Reading an antibody interface on a helix-turn-helix protein, one replacement at a time

The target is a helix-turn-helix protein from Pseudonocardiaceae, possibly a single domain of it. The site poses a mixed chemical problem. Leu29, Val32 and Ala33 form a greasy helical patch, with Ile80 on a nearby loop, but charged residues crowd around them: Asp22, Asp25, Arg28 and Glu36. A binder must bury the nonpolar surface without setting like charges against each other.

Target sequence: MSQNLDEFAGNSAADADQARIDAEDCGRLIEVARTEKGWSRTHLAETAGVPETEVIAFEEGRTSPVEPMLSTLLQAMGHI

The binder is an antibody Fv. Its heavy chain begins over Asp22 and Cys26, while its light chain covers Leu29, Val32 and Ile80. Residues are numbered sequentially along each chain.

Starting design: VH: EVQLQQSGPELEKPGASVKISCKASGYTFTNYAMNWVKQSNGKSLEWIGNIDPGTGITSYNQKFKGRATLTVDKSSSTAYMQLKSLTSEDSAVYYCARDGGLLNYLVYWGQGTTLTVSS VL: DIQMTQSPASLSASVGETVTITCRASKNIIFLLAWYQQKQGKSPQLLVYNADKLEEGVPSRFSGSGSGTQFSLKINSLQPEDFGSYYCQHYLTPPFTFGGGTKLEIK

The two are predicted to dock like this:
Amino acid sequence: MSQNLDEFAGNSAADADQARIDAEDCGRLIEVARTEKGWSRTHLAETAGVPETEVIAFEEGRTSPVEPMLSTLLQAMGHI
Amino acid sequence: EVQLQQSGPELEKPGASVKISCKASGYTFTNYAMNWVKQSNGKSLEWIGNIDPGTGITSYNQKFKGRATLTVDKSSSTAYMQLKSLTSEDSAVYYCARDGGLLNYLVYWGQGTTLTVSS
Amino acid sequence: DIQMTQSPASLSASVGETVTITCRASKNIIFLLAWYQQKQGKSPQLLVYNADKLEEGVPSRFSGSGSGTQFSLKINSLQPEDFGSYYCQHYLTPPFTFGGGTKLEIK
Repeated sequence: MSQNLDEFAGNSAADADQARIDAEDCGRLIEVARTEKGWSRTHLAETAGVPETEVIAFEEGRTSPVEPMLSTLLQAMGHI
Repeated sequence: EVQLQQSGPELEKPGASVKISCKASGYTFTNYAMNWVKQSNGKSLEWIGNIDPGTGITSYNQKFKGRATLTVDKSSSTAYMQLKSLTSEDSAVYYCARDGGLLNYLVYWGQGTTLTVSS
Repeated sequence: DIQMTQSPASLSASVGETVTITCRASKNIIFLLAWYQQKQGKSPQLLVYNADKLEEGVPSRFSGSGSGTQFSLKINSLQPEDFGSYYCQHYLTPPFTFGGGTKLEIK
């Protein structure tokens, strides 16, 4: 699993677009998984051991979906 | 635009090894994982594994671990799958397929390589 | 490993009909499911990813739905070019397993 945001933008516009799509998709993934459990962003953050601001930014697609953050959040919810 | 061109058909005997190539063009080779899929009898699809071309990190389906080896040549944008200790059950069509980048749905597929293993 | 149970195994329908193919995962995969179409003699092609997103260039008569363990692919107003085989695949954790496929025959 690779980082797709700013580090790949220099290769092409298509790669930069894919990085933005990946961030949005992974943000949606965490939001859907969390709301399915009835969890607040605060509860996810506390259970995962990460700042709530990081959960918010991740869900909104504002951060690179770099491991281990995606796996950490999914694991906190018991999905992996 | 994106193209995955696989090597031609293979005919082998039991116990042999085969190496199938997949040449990629139309995108940045190191930004997307390359996956390999087996199709038996024109029906069943099985994920064999994938490789991150930037890091060389691989993941394998346990069914193929120890027999399948995935490699890349970054300078030629080519992925390879080697399969050893062939049996007739390995007769199938083998596909390379590029994923979506971060999530592993398979966006572009090669044309397939037919492997026939017979005595 | 996560098992993907796809049904029906085969199906016959007429041009203009609407059909639904289903896929059940043995474990919650959230929405990490794709659908592929394979026409006879050709490679599979991505139709739907992340359960409900249409790949670019796929006709809008195709739609995906579901989350968790139950997923569907719906094809409205079948066209002659829609015959072939359809497969689901999950991608939560390796191995990324496929459903057994559905052969769609159009009369």

Every structure and every verdict here is computed; nothing was measured in a laboratory. Each design is compared with the working design, which at first is the starting design.

1. Does the heavy-chain L102D + light-chain D52N variant lose affinity for the target? Heavy-chain Leu102, in CDR-H3, packs on target Asp22, Cys26 and Pro65, and its backbone hydrogen-bonds to Asp22. Light-chain Asp52, in CDR-L2, forms a salt bridge with target Arg28. Prediction: Yes, by a large margin, so the working design stays. The model finds no reliable placement for either new residue. An acid near Asp22 and a lost charge opposite Arg28 could both hurt, but the pair cannot be separated.

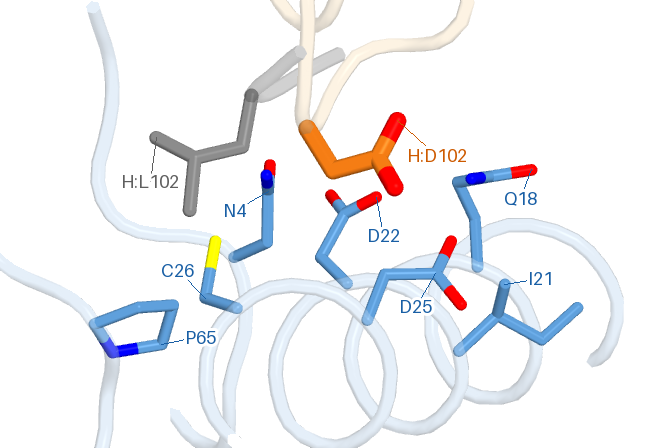
Heavy-chain L102D laid onto the earlier design's pose, with the old side chain gray, the new one orange and target residues, including Asp22, Cys26 and Pro65, blue. Throughout, dashed lines are the polar contacts of just the one model drawn; the text follows the consensus of the predictions, so the two can differ.

2. Is the light-chain F31L variant predicted to strengthen or weaken binding to the target? Phe31, in CDR-L1, packs on target Arg28, Leu29 and Val32. Prediction: It strengthens binding, and Leu31 is carried forward. Leu31 keeps all three contacts, while light-chain Asn50 loses its hydrogen bond to target Asp25. The contacts do not explain the gain; perhaps a smaller, non-aromatic side chain simply fits better.

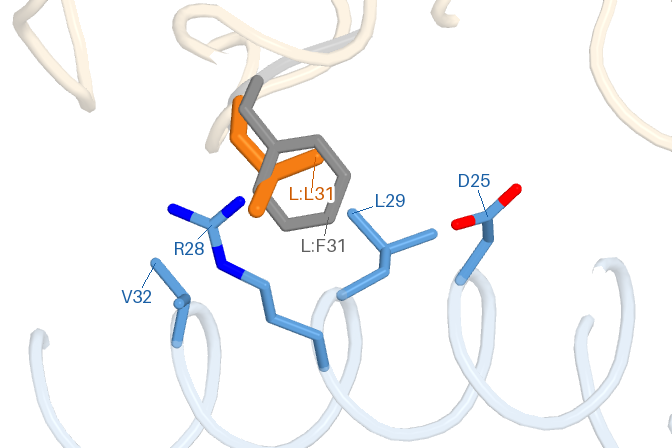
Light-chain F31L beside target Asp25, Arg28, Leu29 and Val32.

3. How does the light-chain I30Y replacement alter the interaction between binder and target? Ile30, in CDR-L1, packs on target Leu29, Val32, Ala33 and His79. Prediction: The interaction is greatly diminished, and Ile30 stays. Tyr30 has no placement the model trusts, so its contacts are unknown. A larger side chain with a polar hydroxyl may suit this mostly nonpolar spot poorly.

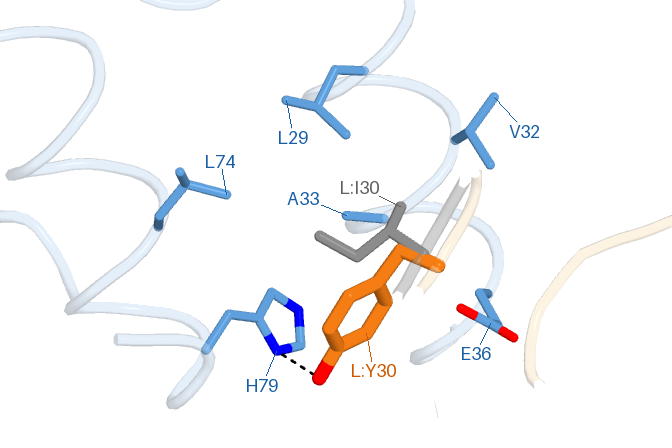
Light-chain I30Y near target Leu29, Val32, Ala33 and His79.

4. How does the heavy-chain L102D + light-chain L31F variant compare with the working design in its affinity for the target? Leu102 now packs on target Asp22, Cys26, Pro65 and Leu70; Leu31 packs on Arg28, Leu29 and Val32. Prediction: It falls far short, and neither replacement is kept. Again no dependable pose emerges. L31F alone would merely restore the starting design, so the size of the drop suggests that Asp102, an acid near Asp22, adds harm.

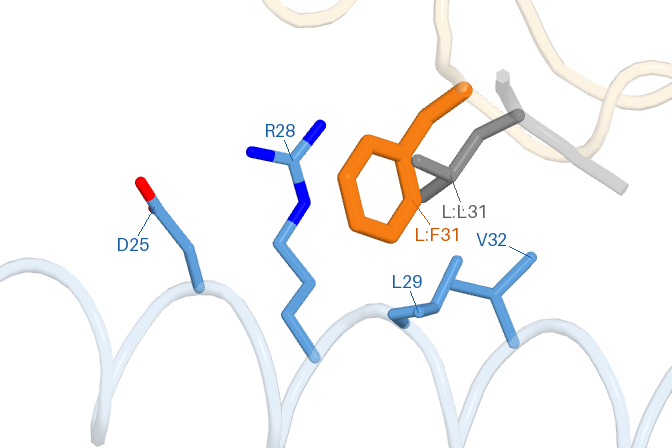
Light-chain L31F beside target Asp25, Arg28, Leu29 and Val32.

5. Does the light-chain L92N variant lose affinity for the target? Leu92, in CDR-L3, packs on target Ile80. Prediction: Yes, affinity is lost, and Leu92 remains. Asn92 makes only slight contact with His79 and Ile80, although light-chain Asn28 now packs on His79. A polar amide is probably a poor substitute for a greasy side chain against isoleucine.

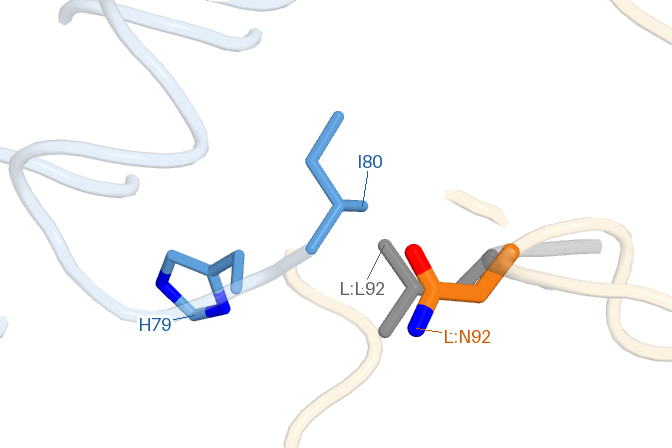
Light-chain L92N beside target His79 and Ile80.

6. Is the heavy-chain G100S variant predicted to strengthen or weaken binding to the target? Gly100, in CDR-H3, lies at the edge of the contact, only just reaching target Gln18 and Asp22. Prediction: Neither; binding stays about the same, and the working design keeps Gly100. Ser100 has no lasting contact with the target. With so little touching here, there is probably little to gain or lose.

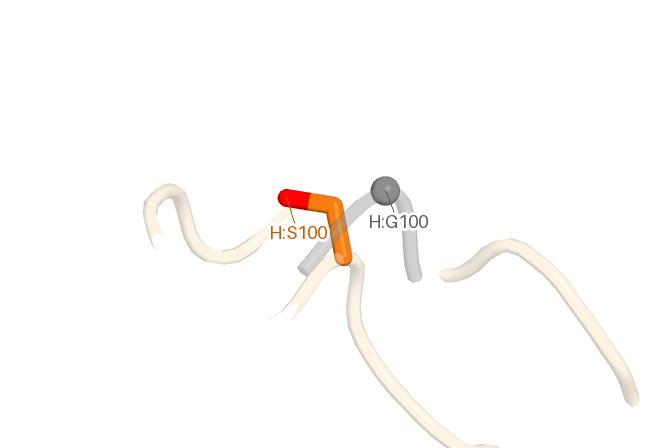
Heavy-chain G100S, with no target residue close enough to be drawn.

7. How does the heavy-chain L102R replacement alter the interaction between binder and target? Leu102 packs on target Asp22, Cys26, Pro65 and Leu70. Prediction: The interaction is enhanced, and Arg102 joins the working design. Arg102 packs on Asp22, Cys26, Pro65 and Val66, and its side chain hydrogen-bonds to the backbone of Pro65. In this setting, a positive charge near Asp22 plausibly helps.

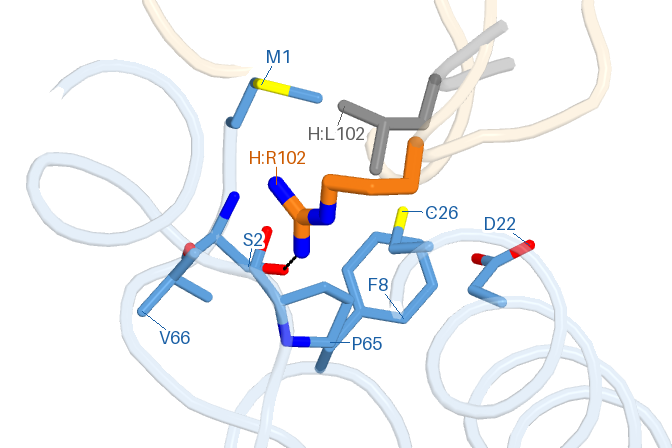
Heavy-chain L102R among target residues including Asp22, Cys26, Pro65 and Val66.

8. How does the heavy-chain G100M variant compare with the working design in its affinity for the target? Gly100 now makes a backbone hydrogen bond to target Gln18. Prediction: It matches the working design closely, so Gly100 stays. Met100 packs on Gln18 instead, while heavy-chain Tyr32 loses its own packing there. One contact seems to be traded for another.

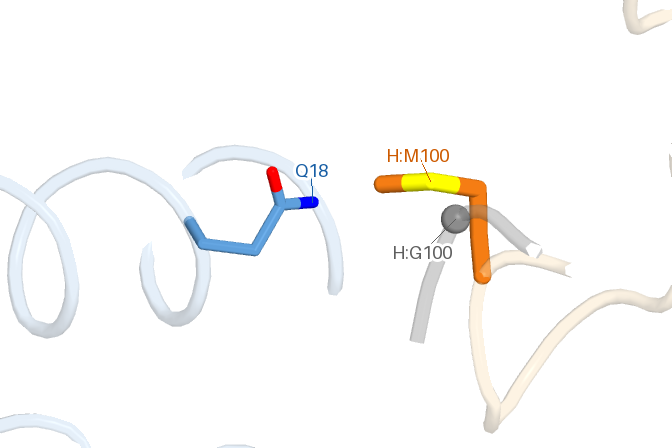
Heavy-chain G100M beside target Gln18.

9. Does the heavy-chain T28E + L103F variant lose affinity for the target? Thr28, in CDR-H1, hydrogen-bonds to target Asp15; Leu103, in CDR-H3, packs on Cys26. Prediction: No, it gains affinity, and both replacements are carried forward. Phe103 packs on Cys26 and Leu29, whereas Glu28 has no steady contact. The pose shifts: light-chain Asn28 packs on His79 and Lys53 forms a salt bridge with Asp25, but heavy-chain Tyr32 and Gly100 lose their contacts with Gln18, and Arg102 its hydrogen bond to Pro65. Phe103's broader nonpolar contact may help, though the two replacements were not tested apart.

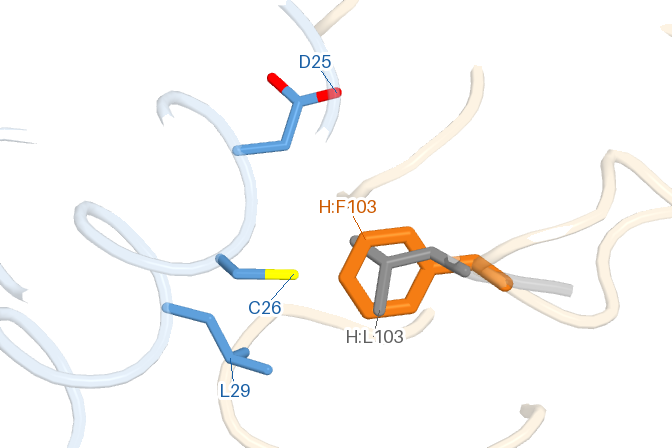
Heavy-chain L103F beside target Asp25, Cys26 and Leu29.

10. Is the heavy-chain R102L variant predicted to strengthen or weaken binding to the target? In the shifted pose, Arg102 packs on target Asp22, Cys26 and Val66. Prediction: Neither; binding is about the same, and the working design keeps Arg102. Leu102 packs on the same three residues, but the pose moves again and light-chain Lys53 loses its salt bridge with Asp25. The shared packing may matter more here than the positive charge.

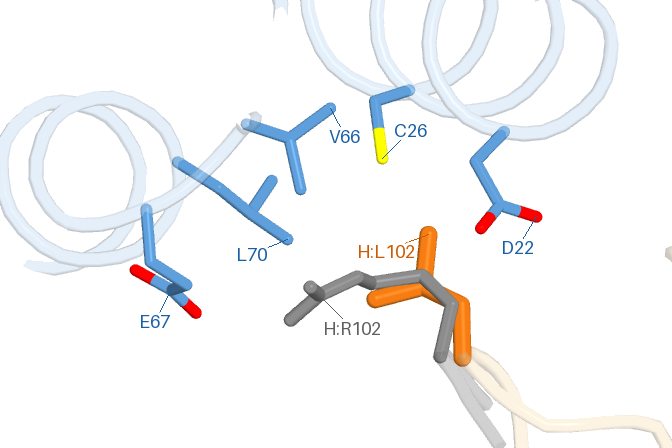
Heavy-chain R102L among target Asp22, Cys26, Val66, Glu67 and Leu70.

11. How does the light-chain L31A replacement alter the interaction between binder and target? Leu31 packs on target Arg28, Leu29 and Val32. Prediction: The interaction is greatly diminished, and Leu31 stays. Ala31 keeps only a marginal contact with Leu29. The pose shifts, giving heavy-chain Asp52 packing on Met1 and a hydrogen bond to its backbone, and Arg102 a hydrogen bond to the backbone of Pro65. These additions apparently do not make up for the lost nonpolar bulk.

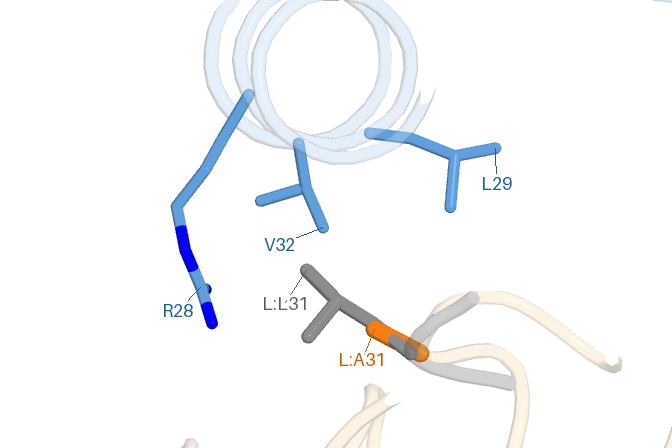
Light-chain L31A beside target Arg28, Leu29 and Val32.

12. How does the heavy-chain R102D variant compare with the working design in its affinity for the target? Arg102 packs on target Asp22, Cys26 and Val66. Prediction: It falls far short, so Arg102 stays. Asp102 packs only on Asp22, with its negative charge close to both Asp22 and Asp25. Phe103 gains packing on Leu70, but light-chain Asn28 loses His79 and Lys53 loses its salt bridge with Asp25. Repulsion between acids is the likely problem.

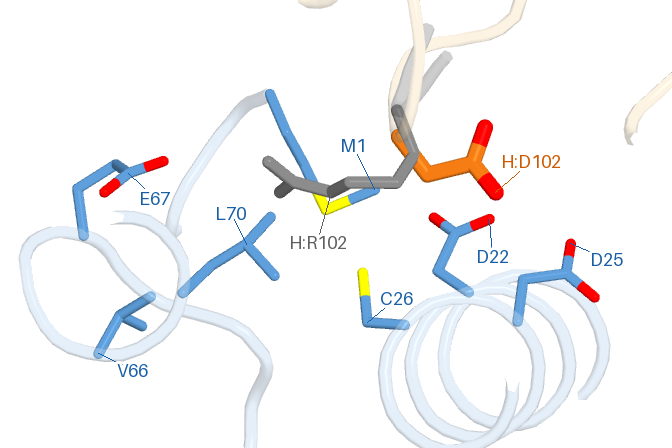
Heavy-chain R102D among target residues including Asp22, Asp25, Cys26 and Val66.

13. Does the light-chain N28Y + L31I variant lose affinity for the target? Asn28, in CDR-L1, hydrogen-bonds to target Glu36 and packs on His79; Leu31 packs on Arg28, Leu29 and Val32. Prediction: Yes, a great deal, and neither replacement is kept. Yet Tyr28 keeps the hydrogen bond and packs on both Glu36 and His79, and Ile31 retains all of Leu31's contacts. On the heavy chain, Arg102 gains a hydrogen bond to the backbone of Pro65 but loses Val66, and Phe103 adds packing on Asp25. The contacts do not explain so large a loss, nor show which replacement causes it.

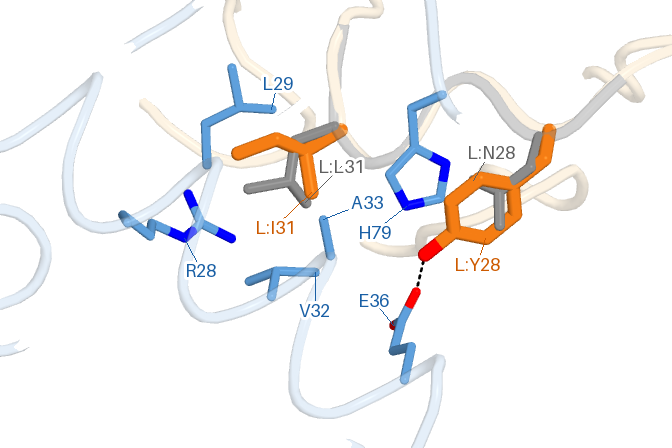
Light-chain N28Y and L31I among target residues including Arg28, Leu29, Val32, Glu36 and His79.

14. Is the heavy-chain F103H + light-chain L32F variant predicted to strengthen or weaken binding to the target? Phe103 packs on target Cys26 and Leu29; Leu32, in CDR-L1, also packs on Leu29. Prediction: It weakens binding severely, and the working design is unchanged. No trustworthy pose is found for either new residue. Histidine's greater polarity may suit this nonpolar contact poorly, but the effect of L32F cannot be separated from it.

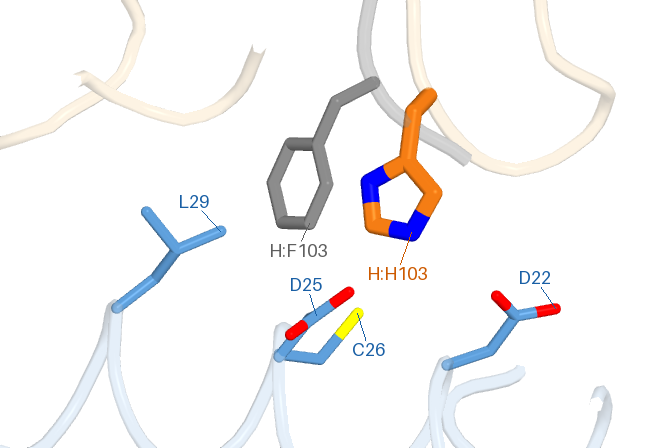
Heavy-chain F103H near target Asp22, Asp25, Cys26 and Leu29.

15. How does the heavy-chain F103Y replacement alter the interaction between binder and target? Phe103 packs on target Cys26 and Leu29. Prediction: The interaction is greatly diminished, and Phe103 stays. Tyr103 keeps both contacts and even hydrogen-bonds to the backbone of Cys26. Meanwhile Arg102 turns to Pro65, packing on it and hydrogen-bonding to its backbone, and loses Asp22 and Val66. The added polar hydroxyl may disturb this region, though the contacts only partly account for the loss.

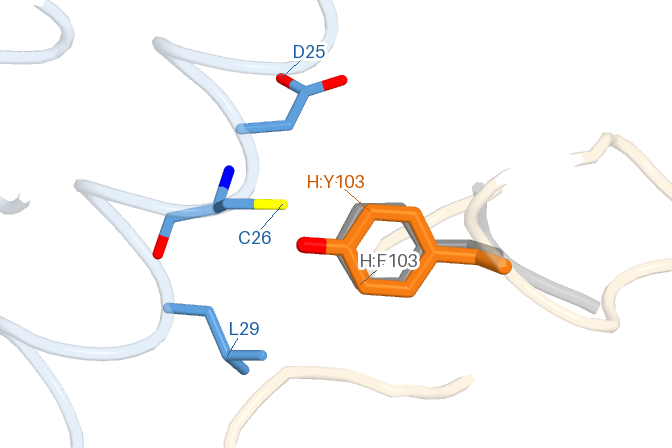
Heavy-chain F103Y beside target Asp25, Cys26 and Leu29.

16. How does the light-chain I30Y variant, now in the updated background, compare with the working design in its affinity for the target? Ile30 still packs on target Leu29, Val32, Ala33 and His79. Prediction: It falls far short, and Ile30 stays. The model again cannot place Tyr30 with confidence. As before, tyrosine's size and polarity are plausible causes.

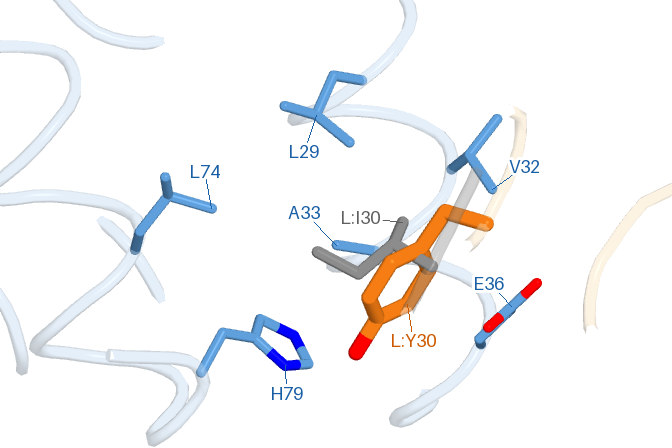
Light-chain I30Y, in the updated background, near target Leu29, Val32, Ala33 and His79.

17. Does the light-chain K53R variant lose affinity for the target? Lys53, in CDR-L2, forms a salt bridge with target Asp25 while lying close to the like charge of Arg28. Prediction: No, affinity is preserved, and the working design keeps Lys53. Arg53 has the same favorable and unfavorable neighbors, though the pose shifts. Keeping the positive charge probably keeps the balance.

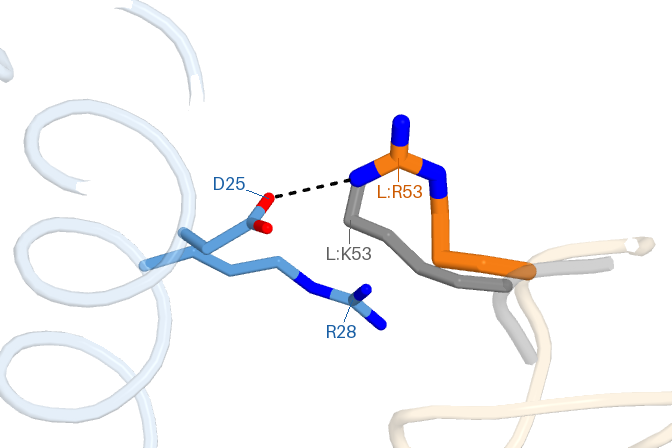
Light-chain K53R beside target Asp25 and Arg28.

The overall best is the working design carrying light-chain F31L and heavy-chain L102R, T28E and L103F. It is predicted to bind far better than the starting design.

Final design: VH: EVQLQQSGPELEKPGASVKISCKASGYEFTNYAMNWVKQSNGKSLEWIGNIDPGTGITSYNQKFKGRATLTVDKSSSTAYMQLKSLTSEDSAVYYCARDGGRFNYLVYWGQGTTLTVSS VL: DIQMTQSPASLSASVGETVTITCRASKNIILLLAWYQQKQGKSPQLLVYNADKLEEGVPSRFSGSGSGTQFSLKINSLQPEDFGSYYCQHYLTPPFTFGGGTKLEIK

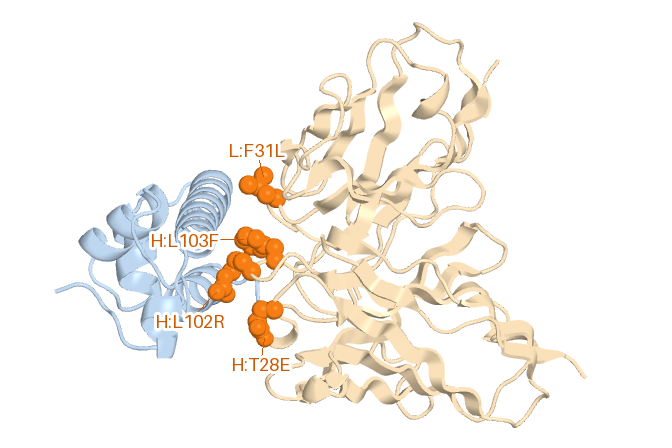
The whole final complex, with the target pale blue, the binder pale orange and the side chains that differ from the start shown as orange spheres.

What this target wants from a binder, as far as the predictions go, is nonpolar side chains of the right shape at the center and suitable charges around them. On the light chain, they favor Ile30 against Leu29, Val32 and Ala33, and Leu31 against Arg28, Leu29 and Val32. Tyrosine at 30 fares badly twice; at 31, phenylalanine is weaker and alanine much weaker. Isoleucine at 31 was tried only alongside N28Y, so it remains unresolved. Leu92 suits Ile80 better than asparagine does.

On the heavy chain, Phe103 is favored over Cys26 and Leu29. Its arrival coincided with T28E, so its share of that gain is uncertain, but tyrosine there is clearly disfavored. Position 102 accepts arginine or leucine, with arginine ahead in only one of two backgrounds. Aspartate is the choice to avoid there, close to Asp22 and Asp25. Position 100 tolerates glycine, serine or methionine.

At light-chain position 53, either lysine or arginine can pair with Asp25. Asp52 opposite Arg28 and Asn28 beside Glu36 are sensible to keep, although neither was tested alone. The broader lesson is to match greasy with greasy, keep acids away from the target's acids, and remember that preserving a contact does not guarantee preserving predicted affinity.